The target is a tRNA-uridine aminocarboxypropyltransferase from Simiduia, or possibly one domain of it. The site combines helices bearing tryptophan, methionine and phenylalanine with loops rich in basic residues.

Target sequence: MRALCPHCRLSATACLCASAVPLRAATELLVLQHPDEVRHPKNTLRLARLCLPEIQVRVGESPQDFADLPQWIGSRRALLCYPDDTSATLEQVAPPELLIFIDATWRKAYKILQLNPWLQALPRCHFDAAPEGDYRLRKTSRAGGLSTLEAIAYGLNCVESADYSALNQLQALWVERMQGFMPEDVRQRYEP

The starting design is a 64-residue minibinder that meets the site mainly through helices 1 and 3 and the loop after helix 1.

Starting sequence: NYSKKELEMYDILMKFYELDSDDENYKEMTKEDFEELAKEVEDFENENAKLFFEMMRDLSYGDD

Backbone model:
Amino acid sequence: MRALCPHCRLSATACLCASAVPLRAATELLVLQHPDEVRHPKNTLRLARLCLPEIQVRVGESPQDFADLPQWIGSRRALLCYPDDTSATLEQVAPPELLIFIDATWRKAYKILQLNPWLQALPRCHFDAAPEGDYRLRKTSRAGGLSTLEAIAYGLNCVESADYSALNQLQALWVERMQGFMPEDVRQRYEP
Amino acid sequence: NYSKKELEMYDILMKFYELDSDDENYKEMTKEDFEELAKEVEDFENENAKLFFEMMRDLSYGDD
């Protein structure tokens, strides 16, 4: 039986725990994760949790999967990071106590939103000045899309006026680790 | 250098890795798919190819 890190669940050759800088967020974080993302190897929520273990994750799609969340959220001021015609610019609003992200493809995030009236009722935000995403090992259907890790880092930076770039650095290190196991011609597909 | 079979593994696994589950070219790797591919990986000579396979499997099914 191969030994896996008890924290990140990767073998010693792939483990990044020694490189994960512990971070503290004053803003609480909730991620609603679609079941299809849980086993997707490109998922960056795993990396974000190495630095921010207090991130709350709920896997599901339907109201039954999230039944505890309206009560858990309670009276806290929460914003759902979901860009649309009604969303407010996060850079310009009062800081929330809780940021909520959906870790899913756009279509599946929309379905999660449509299925959950409590989620629909939350005020929504988007990012005005976020840089383009830099997770080069994925192909995005939208230009400049952020990974879940990148969205969390930027959202916390905005809300707290604090530097969360250690998250982005861990993602970059992960990309380098993955590329180290690839042939040169495969590796070149993902270079700028 | 990498064998033809090793390079085929990278093509399969990177399509699984790089694409969204909604992409028309997305090909999911189930646990059974990894188990079937593991039989070929046993014969690989390139150590990076073996380690890449194990890492990809662990990212998806390491808790199982």
């Amino acid at each position: 039986m191969r030994a896996l890190c008890p924290h990140c669940r990767l073998s010693a050759t792939a483990c990044l725990c020694a490189s994960a800088v512990p971070l503290r967020a004053a803003t609480e974080l909730l991620v609603l994760q679609h079941p299809d993302e849980v086993r997707h190897p490109k998922n960056t929520l795993r990396l974000a949790r190495l630095c921010l273990p207090e991130i709350q994750v709920r896997v599901g799609e339907s109201p039954q999967d999230f039944a505890d969340l309206p009560q858990w959220i309670g009276s806290r001021r929460a914003l759902l990071c979901y860009p649309d015609d009604t969303s407010a610019t996060l850079e310009q609003v009062a800081p929330p106590e809780l940021l909520i992200f959906i870790d899913a493809t756009w279509r599946k995030a929309y379905k999660i939103l449509q299925l959950n009236p409590w989620l629909q009722a939350l005020p929504r935000c988007h990012f005005d000045a976020a840089p383009e995403g830099d997770y080069r090992l994925r192909k995005t259907s939208r230009a400049g899309g952020l990974s879940t890790l990148e969205a969390i880092a930027y959202g916390l930076n905005c809300v707290e006026s604090a530097d969360y770039s250690a998250l982005n650095q861990l993602q970059a290190l992960w990309v380098e680790r993955m590329q180290g196991f690839m042939p040169e011609d495969v590796r070149q597909r993902y270079e700028p | 250098n990498y064998s033809k079979k090793e390079l085929e593994m990278y093509d399969i696994l990177m399509k699984f890795y790089e694409l969204d589950s909604d992409d028309e070219n997305y090909k999911e790797m189930t646990k059974e798919d990894f188990e079937e591919l593991a039989k070929e990986v046993e014969d690989f000579e390139n150590e990076n190819a073996k380690l890449f396979f194990e890492m990809m499997r662990d990212l998806s099914y390491g808790d199982d």

All structures and outcomes here are computed, and none has been tested in the laboratory. Each variant is built on and compared with the working design, meaning the best so far. Residues belong to the binder unless marked as the target's.

## Variant 1: Helix 3

What does Phe52Arg/Asp58Ile/Ser60Asp do? Phe52 rests on target Met178, Phe181 and Met182, Asp58 grazes the loop around target Arg9, and Ser60 hydrogen-bonds to target Arg39.

The set is predicted to be severely damaging, and no reliable binding arrangement emerges. Putting arginine into a nonpolar patch is a plausible cause, though the three changes cannot be separated.

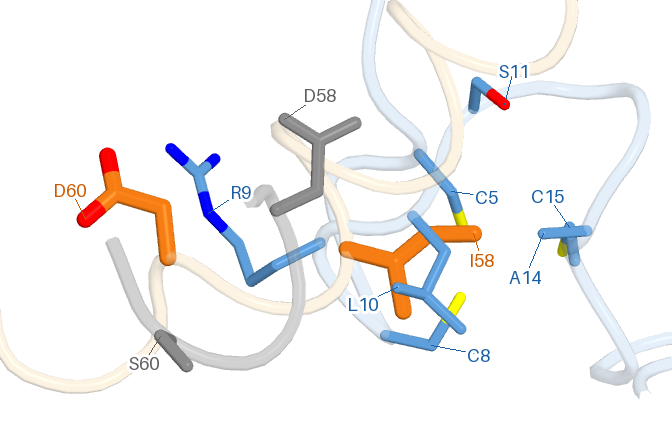
Asp58Ile and Ser60Asp overlaid on the earlier pose near target Arg9, Leu10 and Ser11, with old side chains gray, new ones orange and target residues blue. In every panel, a dashed line is a polar contact in that particular model; the text follows the consensus of the predictions, so the two can differ.

## Variant 2: Positions 16, 48 and 56

Phe16 and Met56 both touch target Pro41, while Asn48 touches target Phe181. How does Phe16Tyr/Asn48Ile/Met56Ala fare?

It is computed to be strongly unfavorable. The binder cannot be placed with confidence, so disturbed packing around target Pro41 is only a guess.

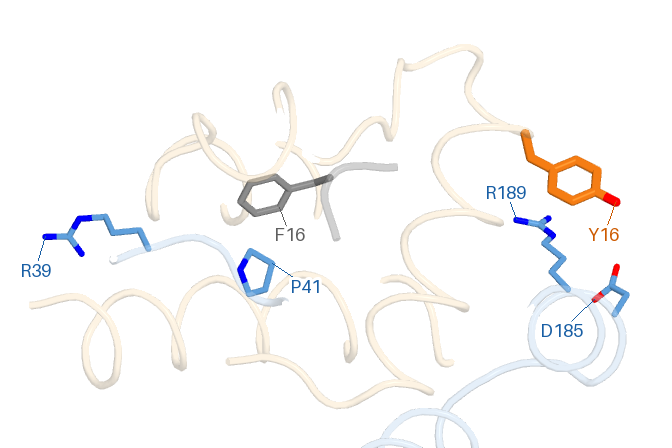
Phe16Tyr overlaid on the earlier pose near target Arg39 and Pro41.

## Variant 3: Positions 14, 20 and 59

What follows from Met14Lys/Asp20Val/Leu59His? Met14 lies against target Met182 and Tyr190, Asp20 forms a salt bridge with target Lys42, and Leu59 contacts target Leu10, Pro41 and Trp174.

These changes are predicted to be very damaging. The binder shifts, Lys14 loses target Met182, Val20 cannot form the salt bridge, and His59 hydrogen-bonds to the backbone of target Asn43. Polar groups at nonpolar contacts and the lost charge pair may all contribute.

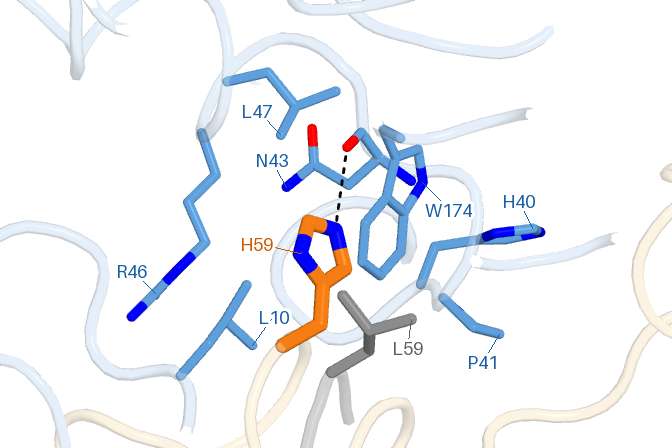
Leu59His among target Pro41, Asn43, Arg46 and Trp174.

## Variant 4: A ring at position 22

In the loop after helix 1, Asp22 hydrogen-bonds to target Thr105. What happens with Asp22Phe?

The change is computed to be unfavorable. Phe22 lies against target Ser141 instead, and two hydrogen bonds from helix 1 disappear. The ring cannot replace aspartate's hydrogen bond, which may unsettle neighboring contacts.

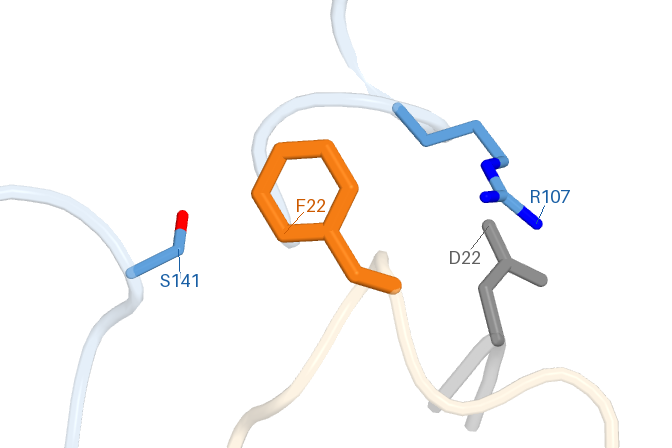
Asp22Phe near target Arg107 and Ser141, with the old binder overlaid on the new pose.

## Variant 5: Positions 18 and 52

How does the design respond to Glu18Leu/Phe52Pro? Glu18 pairs with target Lys139 and hydrogen-bonds to target Tyr190, while Phe52 covers the patch around target Phe181.

The pair is predicted to be severely damaging, leaving no trustworthy model of the complex. Proline probably distorts helix 3 as well as removing the ring, and leucine cannot make glutamate's polar side-chain contacts.

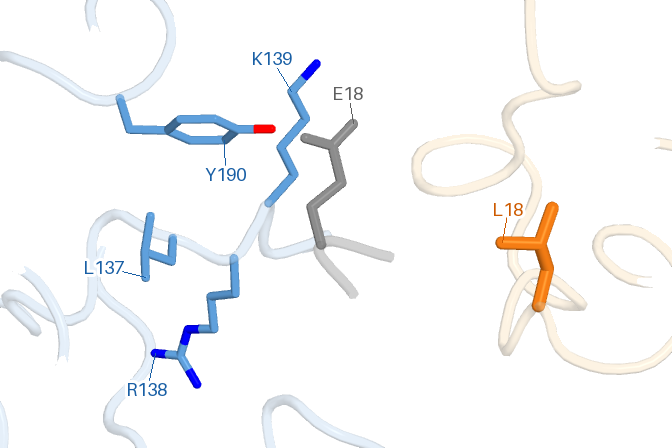
Glu18Leu overlaid on the earlier pose near target Lys139 and Tyr190.

## Variant 6: Positions 16, 20 and 57

Phe16 meets target His40 and Pro41, Asp20 pairs with target Lys42, and Arg57 has no lasting contact. What comes of Phe16Trp/Asp20Gly/Arg57Tyr?

The combination is predicted to be tolerated, but brings no clear gain and is not kept. Trp16 preserves the old contacts, while Gly20 and Tyr57 only brush the target. New hydrogen bonds from Glu18, Ser21 and Asp22 may offset the lost salt bridge.

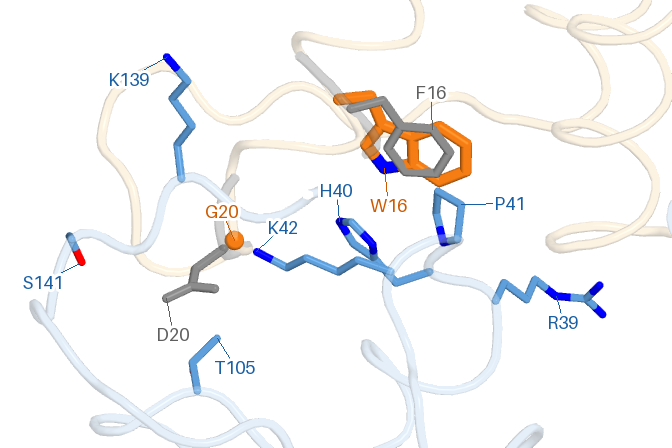
Phe16Trp and Asp20Gly beside target His40, Pro41, Lys42 and Thr105.

## Variant 7: Two valines

What is the effect of Leu7Val/Met55Val? Leu7 touches target Pro183, and Met55 reaches target Ala14, Trp174, Met178 and Phe181.

The variant is computed to be roughly neutral, so the working design stands. Val7 loses contact, Val55 retains target Ala14 and Met178, and Leu51 picks up target Thr13. A smaller nonpolar side chain apparently suffices at position 55.

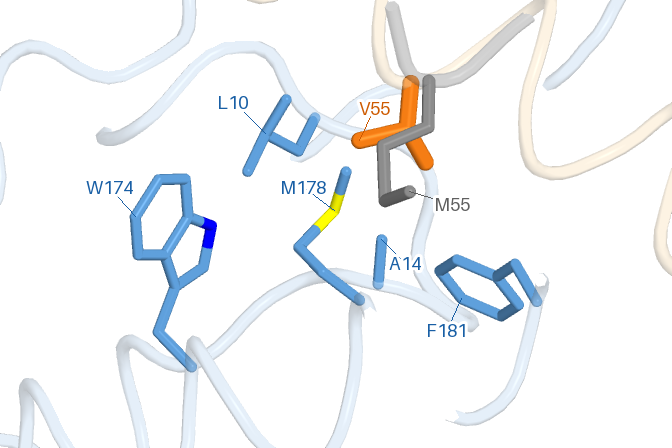
Met55Val among target Ala14, Trp174, Met178 and Phe181.

## Variant 8: Positions 14 and 51

Met14 contacts target Met182 and Tyr190, and Leu51 leans on target Phe181. Where does Met14Leu/Leu51Gly lead?

It is computed to be highly unfavorable, with no dependable placement of the binder. Glycine removes a contacting side chain and may loosen helix 3, although branched leucine could also fit poorly at position 14.

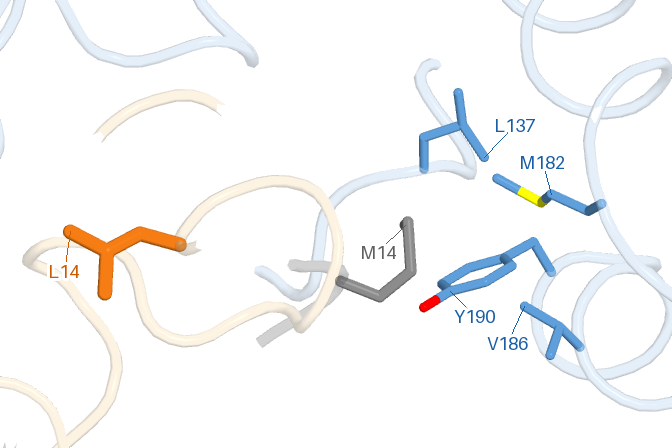
Met14Leu overlaid on the earlier pose near target Met182 and Tyr190.

## Variant 9: A charge at position 48

Asn48 sits in helix 3 against target Phe181. What does Asn48Asp do?

The change is predicted to be tolerated, and the working design stays as it is. Asp48 just skims target Gly180 and Phe181, suggesting a peripheral position that can accept a charge.

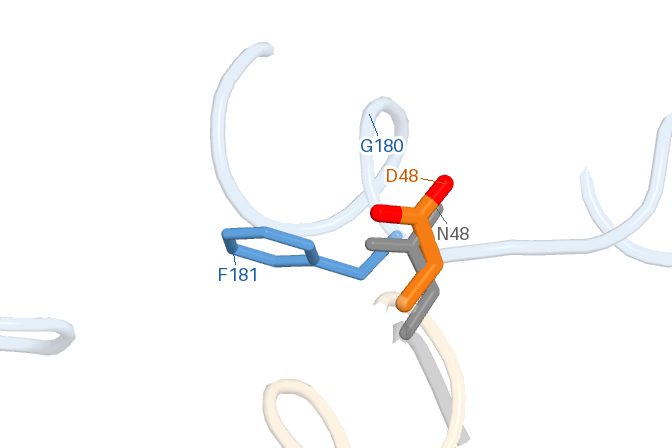
Asn48Asp beside target Gly180 and Phe181.

## Variant 10: An amide at position 22

What if Asp22Asn removes the charge from the residue hydrogen-bonded to target Thr105?

This is computed to be unfavorable. Asn22 moves to target Trp106 and Arg107, and Glu18 loses two hydrogen bonds. Since both asparagine and phenylalanine fall short, the negative charge may matter near this basic stretch of the target.

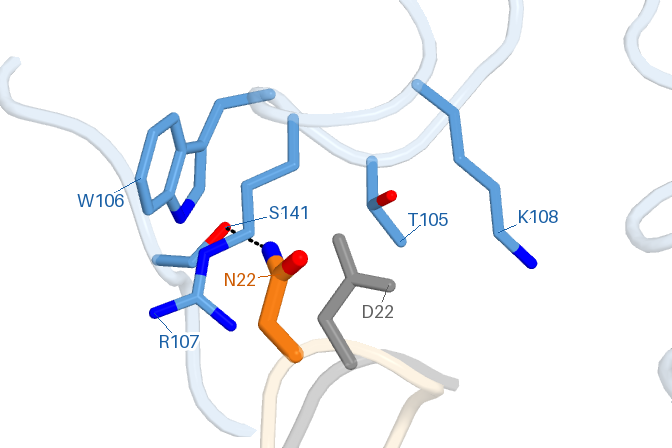
Asp22Asn near target Thr105, Trp106 and Arg107.

## Variant 11: The end of helix 3

Arg57 has no stable partner on the target, whereas Tyr61 lies along target Arg39. How does Arg57Tyr/Tyr61Phe compare?

The pair is predicted to be advantageous and enters the working design. Tyr57 still lacks a partner, and Phe61 keeps target Arg39. Elsewhere, Glu54 reaches target Arg2 and the Leu19 backbone hydrogen-bonds to target Lys42. The benefit may be indirect, and neither change can be credited alone.

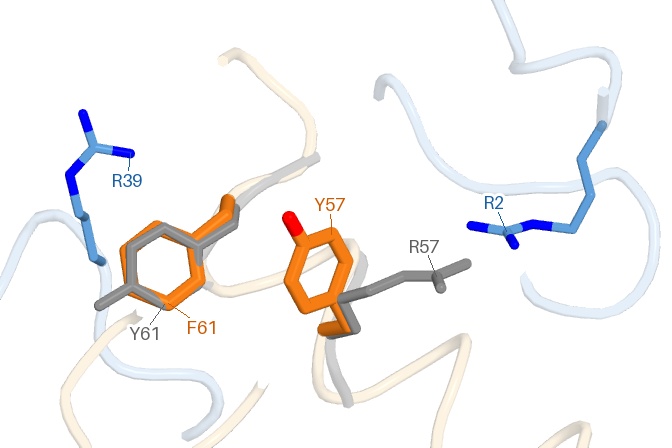
Tyr61Phe and Arg57Tyr with target Arg2 and Arg39.

## Variant 12: Proline in the loop

Ser21 hydrogen-bonds to target Lys108. What results from Ser21Pro?

Here it is predicted to be very damaging. Pro21 makes no lasting contact, and Phe16 loses target His40 and Pro41. In this sequence, proline may reshape the loop enough to displace the end of helix 1.

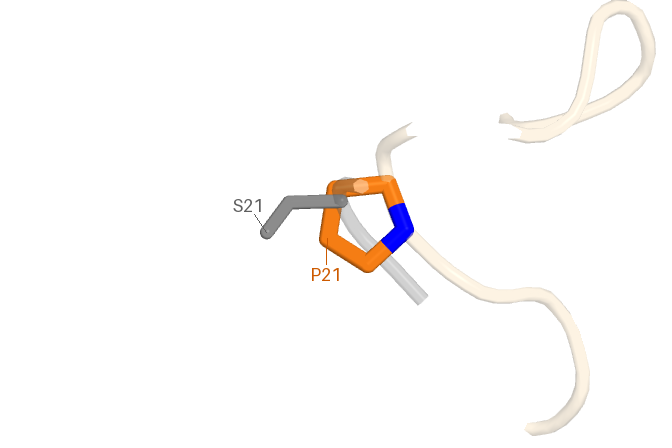
Ser21Pro with the old binder overlaid on the new pose and no target residue close enough to draw.

## Variant 13: Alanine at position 59

What does Leu59Ala do to a helix 3 residue nestled against target Leu10, Pro41 and Trp174?

The change is computed to be favorable and is carried forward. Ala59 keeps target Pro41 and Trp174, while Met14, Leu51 and Met55 gain contacts with target Leu137, Thr13 and Arg177, respectively. Glu18 loses two hydrogen bonds, but less bulk may let helix 3 settle better.

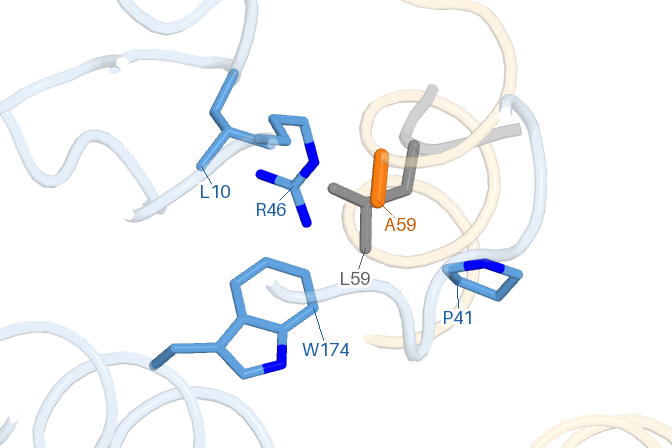
Leu59Ala among target Leu10, Pro41, Arg46 and Trp174.

## Variant 14: Positions 26, 51 and 57

Tyr26 and Tyr57 now graze target His40 and Arg2, respectively, and Leu51 touches target Thr13 and Phe181. How does Tyr26Arg/Leu51Gln/Tyr57Phe turn out?

The trio is computed to be strongly unfavorable. Gln51 hydrogen-bonds to target Thr13, and Phe57 remains marginal. Arg26 pairs with target Glu37 but approaches target Lys108, while Glu28 nears target Asp36. Repulsion between these like charges may outweigh the new bonds.

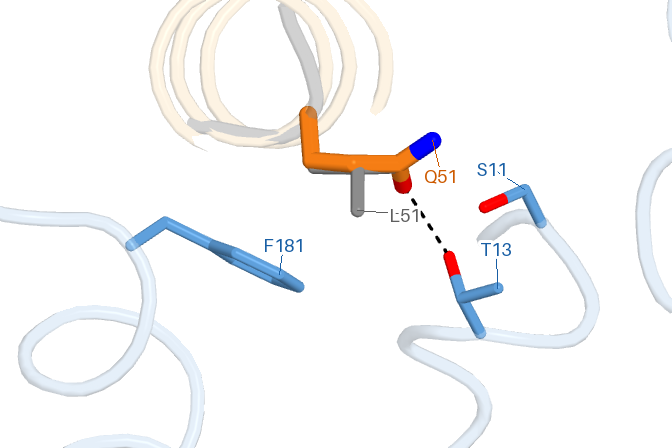
Leu51Gln near target Ser11, Thr13 and Phe181.

## Variant 15: Positions 21, 48 and 51

What about Ser21Pro/Asn48Asp/Leu51Asn? Ser21 hydrogen-bonds to target Lys108, Asn48 touches target Phe181, and Leu51 spans target Thr13 and Phe181.

Together they are predicted to be advantageous, and all three are kept. Asn51 retains both neighbors and adds a hydrogen bond to target Thr13, Asp48 stays on target Phe181, and Glu18 gains a salt bridge to target Lys42. Pro21 again has no steady partner. The new bonds may help, but Leu51Asn is never tried alone, and the contacts do not explain why proline is now accommodated.

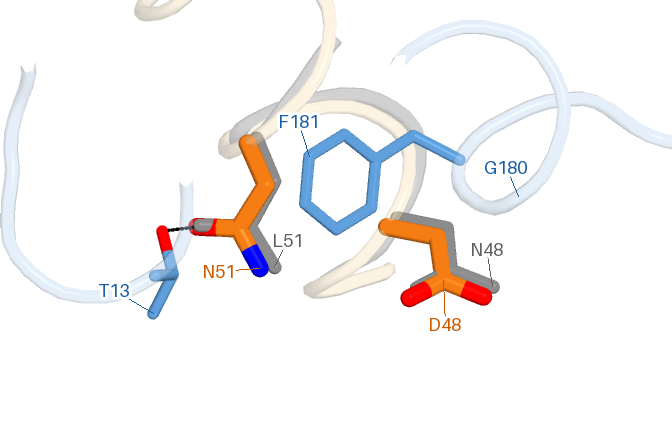
Leu51Asn and Asn48Asp beside target Thr13, Gly180 and Phe181.

## The resulting design

Variant 15 is the best overall and is computed to be far more favorable than the start. It carries Ser21Pro/Asn48Asp/Leu51Asn/Arg57Tyr/Leu59Ala/Tyr61Phe.

Final sequence: NYSKKELEMYDILMKFYELDPDDENYKEMTKEDFEELAKEVEDFENEDAKNFFEMMYDASFGDD

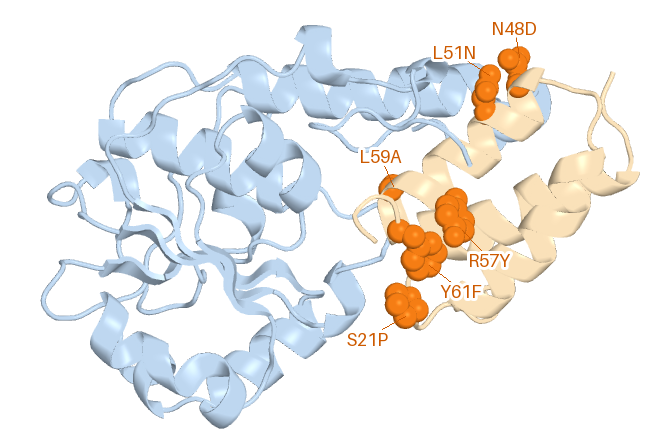
The whole final complex, with the target pale blue, the binder pale orange and changed side chains as orange spheres.

## What this target wants

The predictions favor a nonpolar center, with Tyr10, Met14, Phe52 and Met55 covering the patch formed by target Met178, Phe181 and Met182. Phe16, Tyr17, Met56 and Ala59 surround target Pro41. Alanine is preferred to leucine at position 59, while tryptophan at 16 and valine at 55 are tolerated in the combinations tried.

Around that center, they favor polar partners: Asn51 for target Thr13, and acidic Glu18, Glu54, Asp58, Asp63 and Asp64 for the target's basic loops. Aspartate is also preferred at 22, although its hydrogen bond is absent from the final model.

Proline at 21 depends on the surrounding sequence. With the caution that the evidence comes from combined changes, the predictions argue against arginine or proline at 52, glycine at 51, replacing Met14, trimming Met56, and bringing like charges together across the interface.